# Variants of a minibinder against a RelE/ParE family toxin

The starting design was a 90-residue minibinder that laid two helices against a type II toxin-antitoxin system RelE/ParE family toxin from Cyanophyceae. All structures and outcomes here were computed, and none was tested experimentally.

Target sequence: MGNYSFSAPARQDLRQIKNYMAQFSLSAASRFLDAFEEKCRLLADFPEMGRSREELAPSLRSLPVDKYVIFYRQIENGIQVERVLSGYRDLDEVFSEDEEN

Starting binder sequence: SNEIVGGGLTKDEYERLQLALKPIQKAFKKVEAEGTPEAKDELNSFMDGFAKWAKKRKIPAKTVVNFLKDQGVAPKNLKLLKKAIKKIYQ

Folding the sequences together gives this model.
């Protein structure tokens, strides 16, 4: 019913996470990707289930998966995943503080 | 036909509500275990998203509540879900 898509940065984020986890455990990387896909399908159907993150960027929402966080926006027929980041990261650096000219 | 499966839900609606209930049940457990504002906010967002989806699908509020009962949602958690449904459906 709903669809999900990825921004270019989100695809890069996922690639880096997958490669990082696979260094230590292929099964851990696989389990993460399965959980991630499950959450994306959930959000595509229920976009408002994630937390509003208007403090980081307009219309941004988030949902955790393992030790990472899915950042996404609702689109007409689903969601676009904007970033997938570690929950320990300084999010102000990622979304709004660069180039505030 | 396979139009109605449980208390007035189509098969697709039933399966989608089950998909949504799983993270809600985990969120209830997390609030009970941790009690943090973050866990409570997550639970509230999940309940609101669940109710908004059901309303958009025009599923009667009573049908959604009966679904939750049939899924074995604990009485105290059902009270919270019923409040979210009432709020959103109004």
């Amino acid at each position: 019913m709903g669809n999900y898509s990825f921004s270019a940065p989100a695809r890069q984020d996922l690639r880096q996470i997958k490669n990082y986890m696979a260094q230590f455990s292929l099964s851990a990387a696989s389990r993460f990707l399965d959980a991630f896909e499950e959450k994306c399908r959930l959000l595509a159907d229920f976009p408002e289930m994630g937390r509003s993150r208007e403090e980081l960027a307009p219309s941004l929402r988030s949902l955790p998966v393992d030790k990472y966080v899915i950042f996404y926006r609702q689109i007409e027929n689903g969601i676009q995943v904007e970033r997938v980041l570690s929950g320990y990261r300084d999010l102000d650096e990622v979304f709004s503080e660069d180039e505030e000219n | 036909s396979n139009e109605i499966v449980g208390g007035g839900l189509t098969k697709d609606e039933y399966e989608r509500l089950q998909l949504a209930l799983k993270p809600i049940q985990k969120a209830f457990k997390k609030v009970e275990a941790e009690g943090t504002p973050e866990a409570k906010d997550e639970l509230n967002s999940f309940m609101d998203g669940f109710a908004k989806w059901a309303k958009k699908r025009k599923i009667p509020a009573k049908t959604v509540v009966n679904f939750l009962k049939d899924q074995g949602v604990a009485p105290k958690n059902l009270k919270l879900l019923k409040k979210a449904i009432k709020k959103i459906y109004q």

On the binder's first helix, Arg16, Ala20, Pro23 and Ile24 met target Asp45, Phe46, Leu42 and Met49, respectively. On its second, Phe46 rested against target Met49 and Leu63, Lys52 paired with target Glu48, and Trp53 lay against the target's own Phe46. This design was the first incumbent, the best so far, and all mutations were made in the binder.

## 1. Arg16 to Val

Arg16 lay against target Met1 and formed a salt bridge with target Asp45. Set against the incumbent, the Val candidate showed inferior predicted binding. It could not be placed reliably, perhaps because this position needed a longer or positively charged side chain.

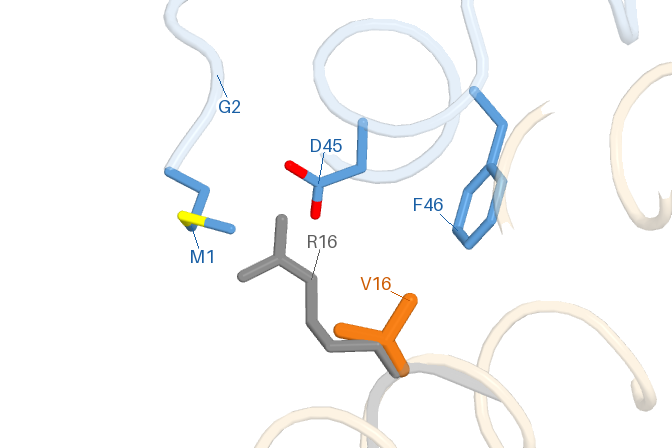
Arg16 (gray) to Val (orange), overlaid on the incumbent's pose, with target Met1, Asp45 and Phe46 in blue. Only one of the repeated predictions is pictured each time, with dashes for its possible hydrogen bonds; the text goes by what most predictions agree on, which may be fewer bonds.

## 2. Leu19 to Ala

Leu19, on the first helix, only grazed target Leu42. With Ala, binding was expected to persist unchanged, and the incumbent stayed. Ala19 made no lasting contact and Arg16 lost its salt bridge, suggesting that neither interaction contributed much.

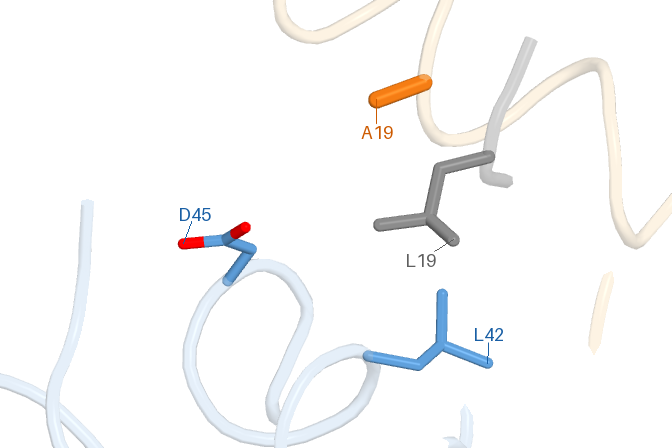
Leu19 to Ala, with target Leu42 and Asp45.

## 3. Ala20 to Leu, Ser45 to Lys

Ala20 sat against target Phe46, while Ser45, on the second helix, skimmed the target from Glu48 to Arg51. With both mutations, the binder ended up with worse modelled binding. No dependable pose emerged. Target Arg51 might have repelled Lys45, but neither mutation was isolated.

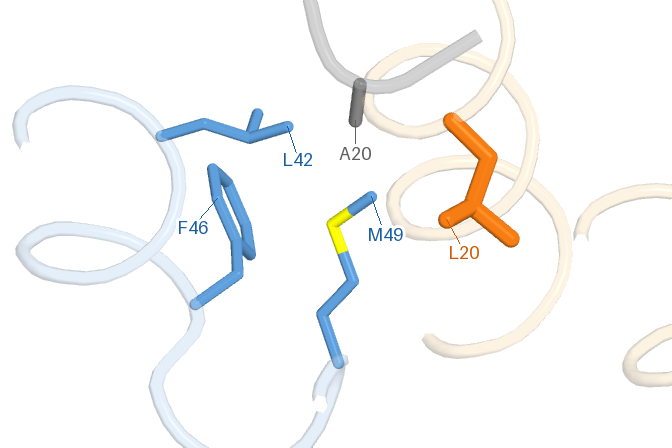
Ala20 to Leu, with target Leu42, Phe46 and Met49.

## 4. Glu38 to Met, Gly49 to Ser, Arg57 to Glu

On the second helix, Glu38 brushed target Arg51, Gly49 brushed target Phe46, Glu48 and Met49, and Arg57 had no consistent partner. Predicted binding was inferior to the incumbent's. The candidate's placement was uncertain, so contacts could not explain the loss.

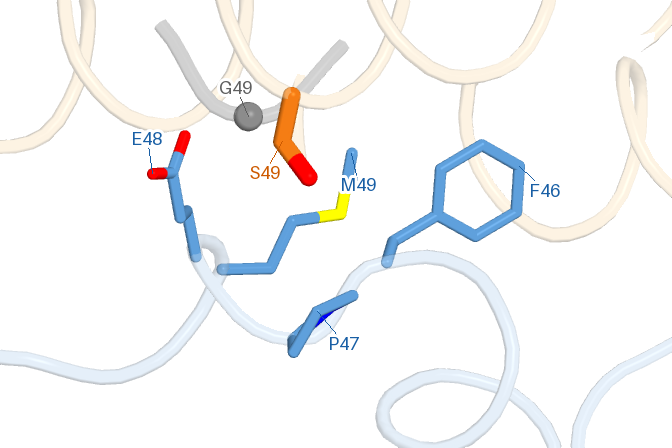
Gly49 to Ser, with target Phe46, Glu48 and Met49.

## 5. Leu19 to Ile

Leu19 made only glancing contact with target Leu42. When Ile was substituted, binding was predicted to strengthen, and this candidate became the incumbent. Ile19 lightly touched target Asp45 and Phe46. Branching nearer the backbone may have directed its nonpolar surface toward the aromatic ring.

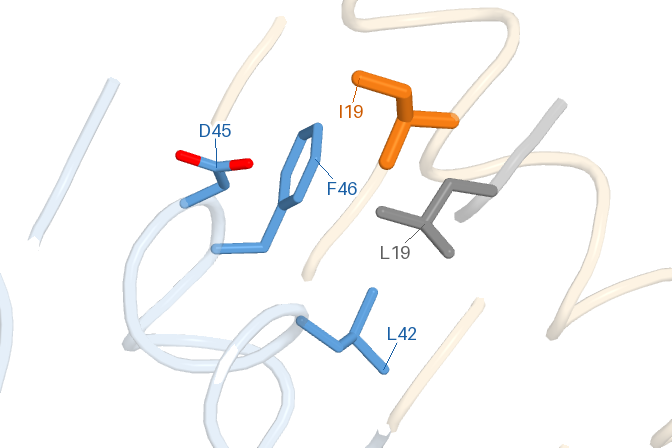
Leu19 to Ile, with target Leu42, Asp45 and Phe46.

## 6. Ala20 to Thr, Trp53 to Lys

Ala20 and Trp53 both pressed against target Phe46. The double mutant ended up binding far worse in the prediction, with no reliable pose. More polar side chains probably suited that hydrophobic ring poorly, although their separate effects were unknown.

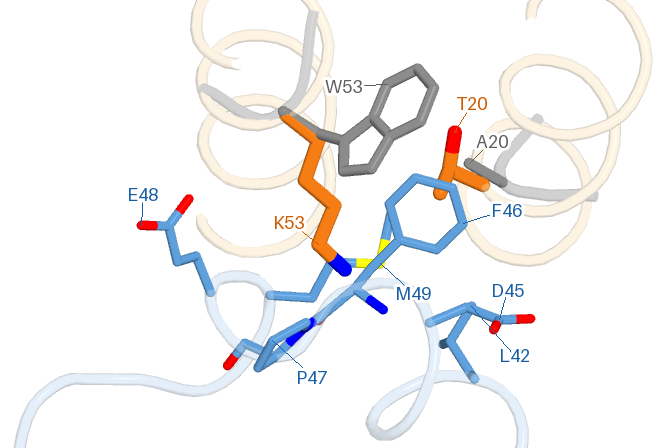
Trp53 to Lys and Ala20 to Thr, overlaid on the incumbent's pose, with target Phe46, Glu48 and Met49.

## 7. Ile19 to Gln

Ile19 sat at the edge of target Asp45 and Phe46. Compared with the incumbent, the Gln candidate had inferior computed binding. Gln19 held no steady contact, consistent with a polar amide offering the ring less than Ile did.

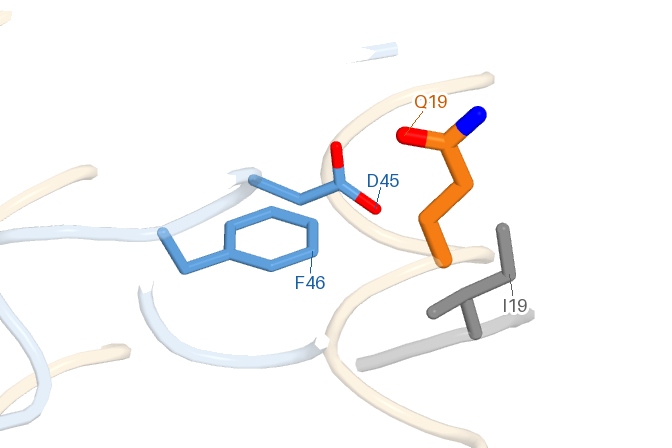
Ile19 to Gln, with target Asp45 and Phe46.

## 8. Ala20 to Leu, Lys26 to Asn, Ser45 to Phe

Ala20 contacted target Phe46, Lys26 grazed target Glu38, and Ser45 hydrogen-bonded to the backbone of target Met49. With these mutations, binding was expected to weaken sharply. The pose was unresolved. Phe45 could not supply that hydrogen bond and may have crowded the neighbouring target loop, though it was not tested alone.

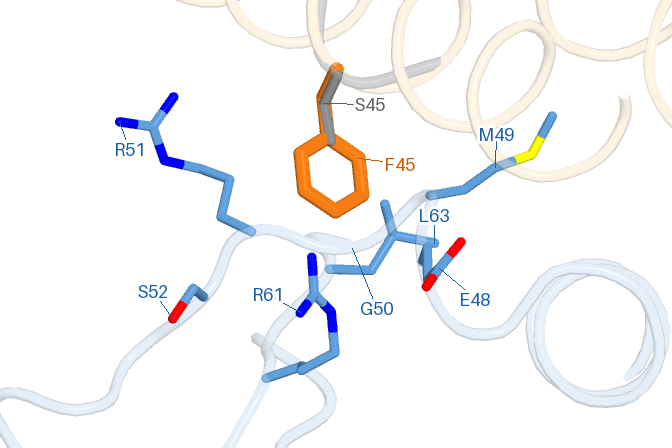
Ser45 to Phe, overlaid on the incumbent's pose, with target Met49, Gly50 and Arg51.

## 9. Lys26 to Asn

Lys26, on the first helix, just reached target Glu38. With Asn alone, the binder was predicted to bind about as well as before, and Lys was retained. Asn26 found no stable partner, suggesting that this contact was dispensable.

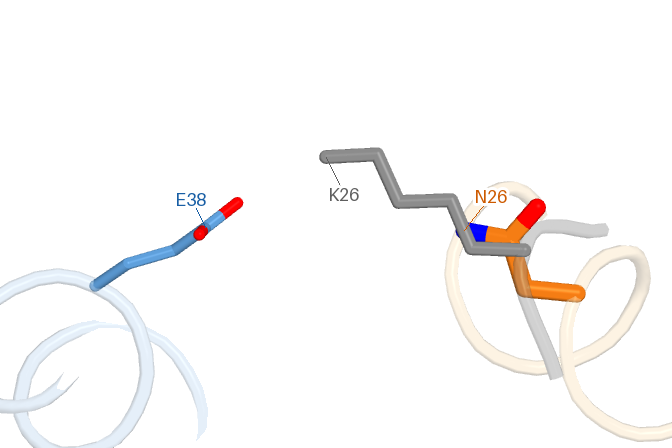
Lys26 to Asn, with target Glu38.

## 10. Arg16 to Lys, Ala20 to Leu

In the incumbent, Arg16 only brushed target Met1, Gly2, Asp45 and Phe46, while Ala20 rested on that same ring. The candidate's predicted binding was far superior, and both mutations were carried forward.

Lys16, Ile19 and Leu20 now gathered around target Phe46, with Leu20 also reaching target Met49. Ser45 gained a hydrogen bond to the backbone of target Arg51. Fuller burial of the hydrophobic patch probably helped, although neither mutation could be credited alone. Leu20 had also appeared in candidates 3 and 8, which pointed to their large residues at position 45 as likely liabilities.

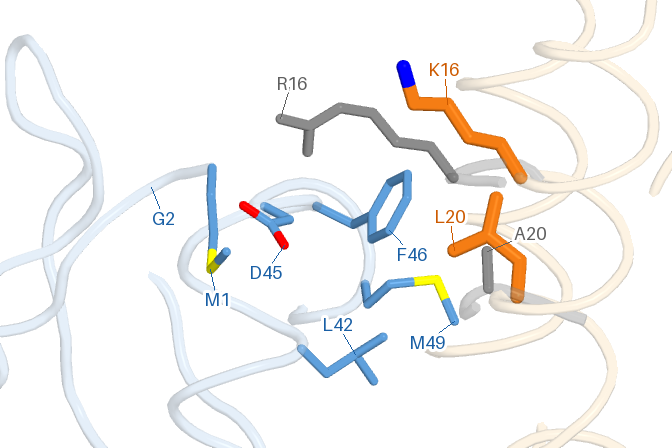
Ala20 to Leu and Arg16 to Lys, with target Asp45, Phe46 and Met49.

## 11. Lys16 to Arg, Leu20 to Tyr, Phe46 to Tyr

Lys16 and Leu20 met target Phe46, Leu20 also met target Met49, and binder Phe46 nestled among target Leu42, Met49 and Leu63. When the mutations were applied, modelled binding weakened greatly. No trustworthy pose remained. Tyr20 may have been too bulky or polar, but its effect was not separated from the others.

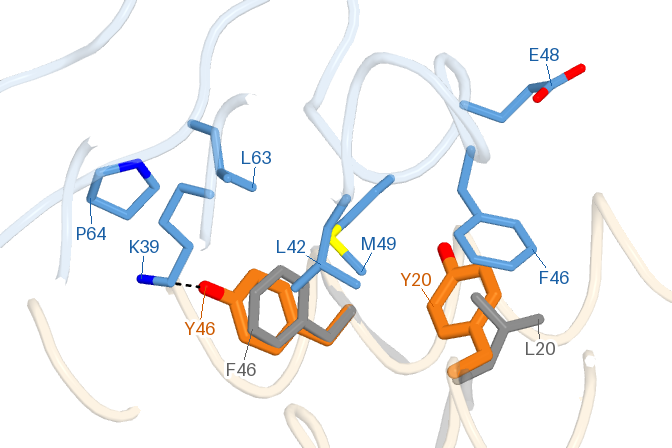
Phe46 to Tyr and Leu20 to Tyr, with target Leu42, Phe46, Met49 and Leu63.

## 12. Phe46 to Pro

Binder Phe46 covered target Leu42, Met49 and Leu63. With Pro, the binder ended up with far worse predicted binding and could not be positioned with confidence. Proline probably both removed hydrophobic packing and distorted the second helix.

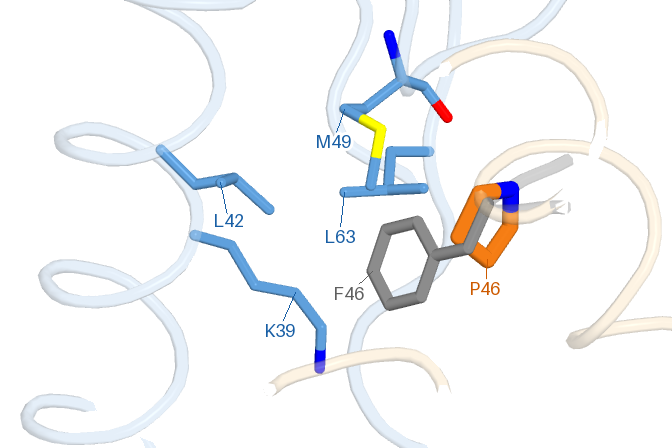
Phe46 to Pro, overlaid on the incumbent's pose, with target Leu42, Met49 and Leu63.

## 13. Pro23 to Ala

Pro23 lay against target Leu42. The Ala candidate was superior in computed binding and replaced the incumbent. Ala23 touched the same residue, so contacts did not explain the gain. Restoring a backbone amide hydrogen may have steadied the first helix.

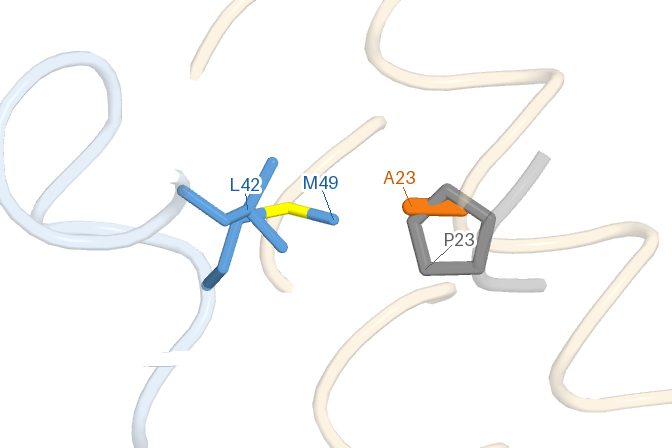
Pro23 to Ala, with target Leu42 and Met49.

## 14. Glu38 to Trp, Asp41 to Leu, Lys56 to Tyr

Binder Glu38 contacted target Asp66 and formed a salt bridge with target Lys67. Asp41 and Lys56 grazed target Pro64 and Glu48, respectively. With all three replaced, binding was expected to weaken greatly.

Trp38 spread over target Asp66, Lys67, Gly87 and Tyr88, hydrogen-bonding to the last, and Lys30 paired with target Asp66. Leu41 remained marginal and Tyr56 had no steady partner. The added contacts apparently did not offset replacing charged residues with hydrophobic ones at the rim.

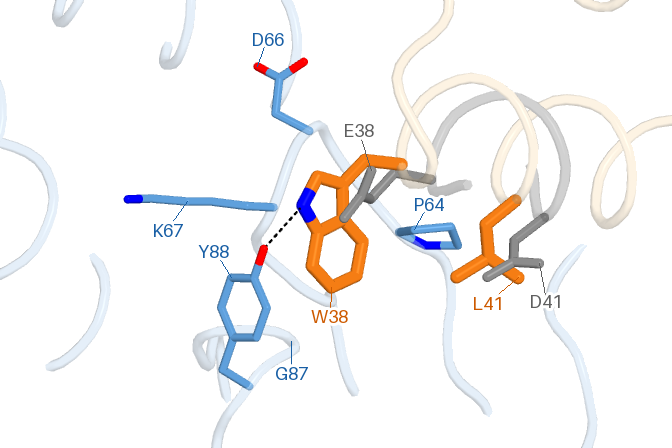
Glu38 to Trp and Asp41 to Leu, with target Pro64, Asp66, Lys67 and Tyr88.

## 15. Leu20 to Phe, Ser45 to Thr, Trp53 to Val

Leu20 contacted target Phe46 and Met49, Ser45 hydrogen-bonded to the target backbone at Met49 and Arg51, and Trp53 covered target Phe46 and Glu48. This combination ended up binding worse in the model.

Phe20 additionally reached target Leu42, Thr45 engaged target Arg51 and Pro64, and Val53 kept the same partners. However, the binder shifted, gaining contacts elsewhere while Ile19 and Ala23 lost their packing. The altered side-chain sizes may have unseated the first helix.

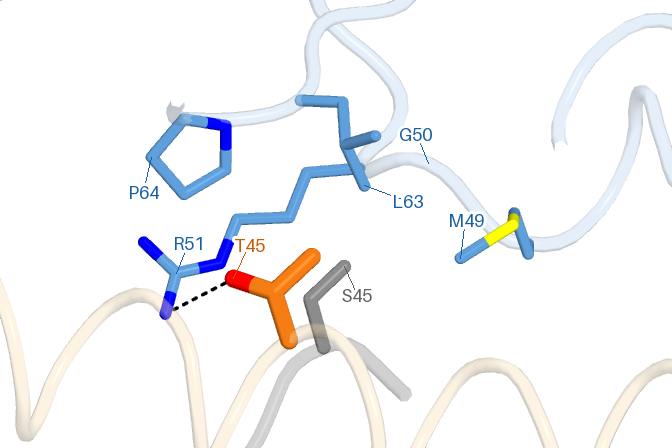
Ser45 to Thr, with target Met49, Arg51 and Pro64.

## 16. Leu20 to Met, Ser45 to Ala, Lys52 to Ile

Leu20 lay on target Phe46 and Met49, Ser45 hydrogen-bonded to the target backbone, and Lys52 sat near the like-charged target Arg61. Predicted binding was superior to the incumbent's, and all three mutations were kept.

Met20 retained the same partners, Ala45 fitted against target Gly50 and Arg51, and Ile52 leaned on target Glu48, which gained a salt bridge with binder Lys56. Reduced repulsion and close packing may both have contributed, and the Ser45 hydrogen bonds appeared nonessential.

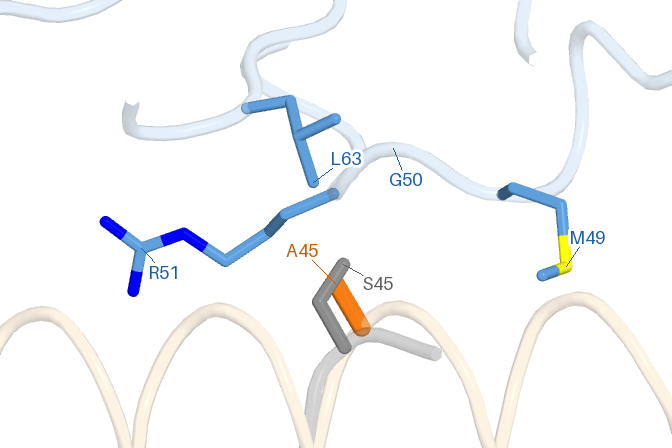
Ser45 to Ala, with target Met49, Gly50 and Arg51.

## 17. Phe46 to Tyr

Binder Phe46 contacted target Lys39, Leu42, Met49 and Leu63. With Tyr, binding was expected to remain about the same, and Phe stayed. Tyr46 kept the hydrophobic partners, while binder Glu42 packed against target Lys39. The hydroxyl seemed tolerated, making it an unlikely sole cause of candidate 11's loss.

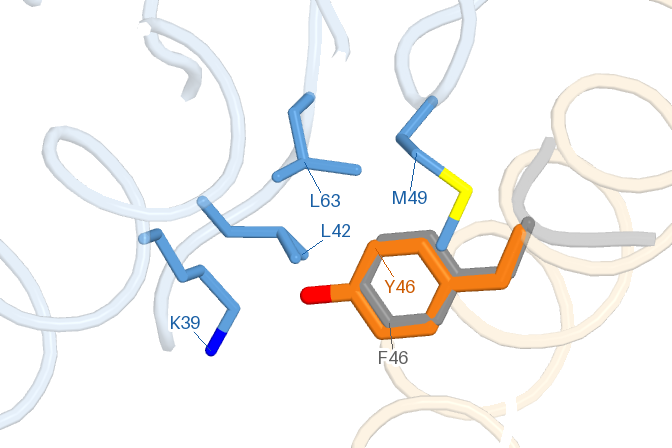
Phe46 to Tyr, with target Lys39, Leu42, Met49 and Leu63.

## 18. Glu42 to Asp

Glu42, on the second helix, formed a salt bridge with target Lys39 and rested on target Pro64. With Asp, the binder ended up with far worse computed binding. Asp42 kept only the proline contact, probably being too short for the bridge. Binder Asp41 paired with target Arg51, but Ala45 and Trp53 lost their packing against target Gly50 and Glu48, respectively.

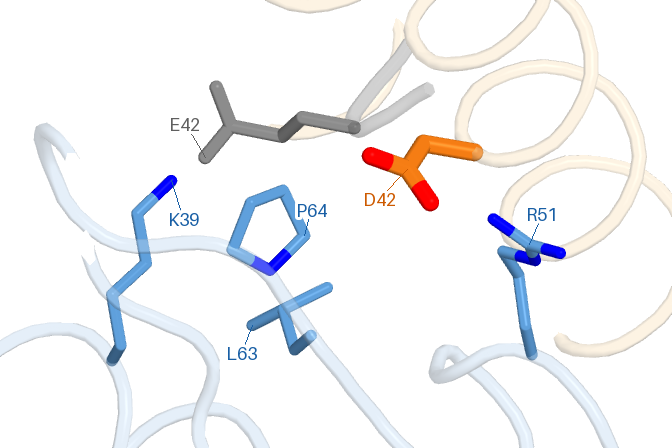
Glu42 to Asp, with target Lys39, Arg51 and Pro64.

## Final design and target preferences

Candidate 16 was the best overall, with far better predicted binding than the start and a confidently modelled interface. It carried Lys16, Ile19, Met20, Ala23, Ala45 and Ile52.

Final binder sequence: SNEIVGGGLTKDEYEKLQIMLKAIQKAFKKVEAEGTPEAKDELNAFMDGFAIWAKKRKIPAKTVVNFLKDQGVAPKNLKLLKKAIKKIYQ

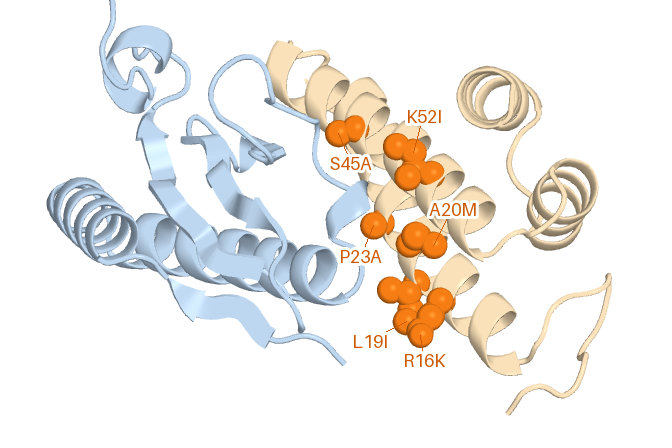
The final complex, with the target pale blue, the binder pale orange and side chains differing from the start as orange spheres.

The predictions favored nonpolar cover for target Leu42, Phe46, Met49 and Leu63. On the binder, this meant Ile at 19, a flexible Leu or Met at 20, Ala at 23, Phe or Tyr at 46 and Trp at 53, with Lys16 alongside. They also favored a small residue at 45 facing the target's Gly50 loop, a full-length Glu42 reaching target Lys39, and Ile52 and Lys56 beside target Glu48. Several of these preferences rested on combined mutations.

The predictions disfavored proline at binder positions 23 and 46, Val at 16, Gln at 19 and Asp at 42. Less directly, they argued against bulk at 45, polar replacements at 20 and 53, and trading the charged rim for large hydrophobic residues.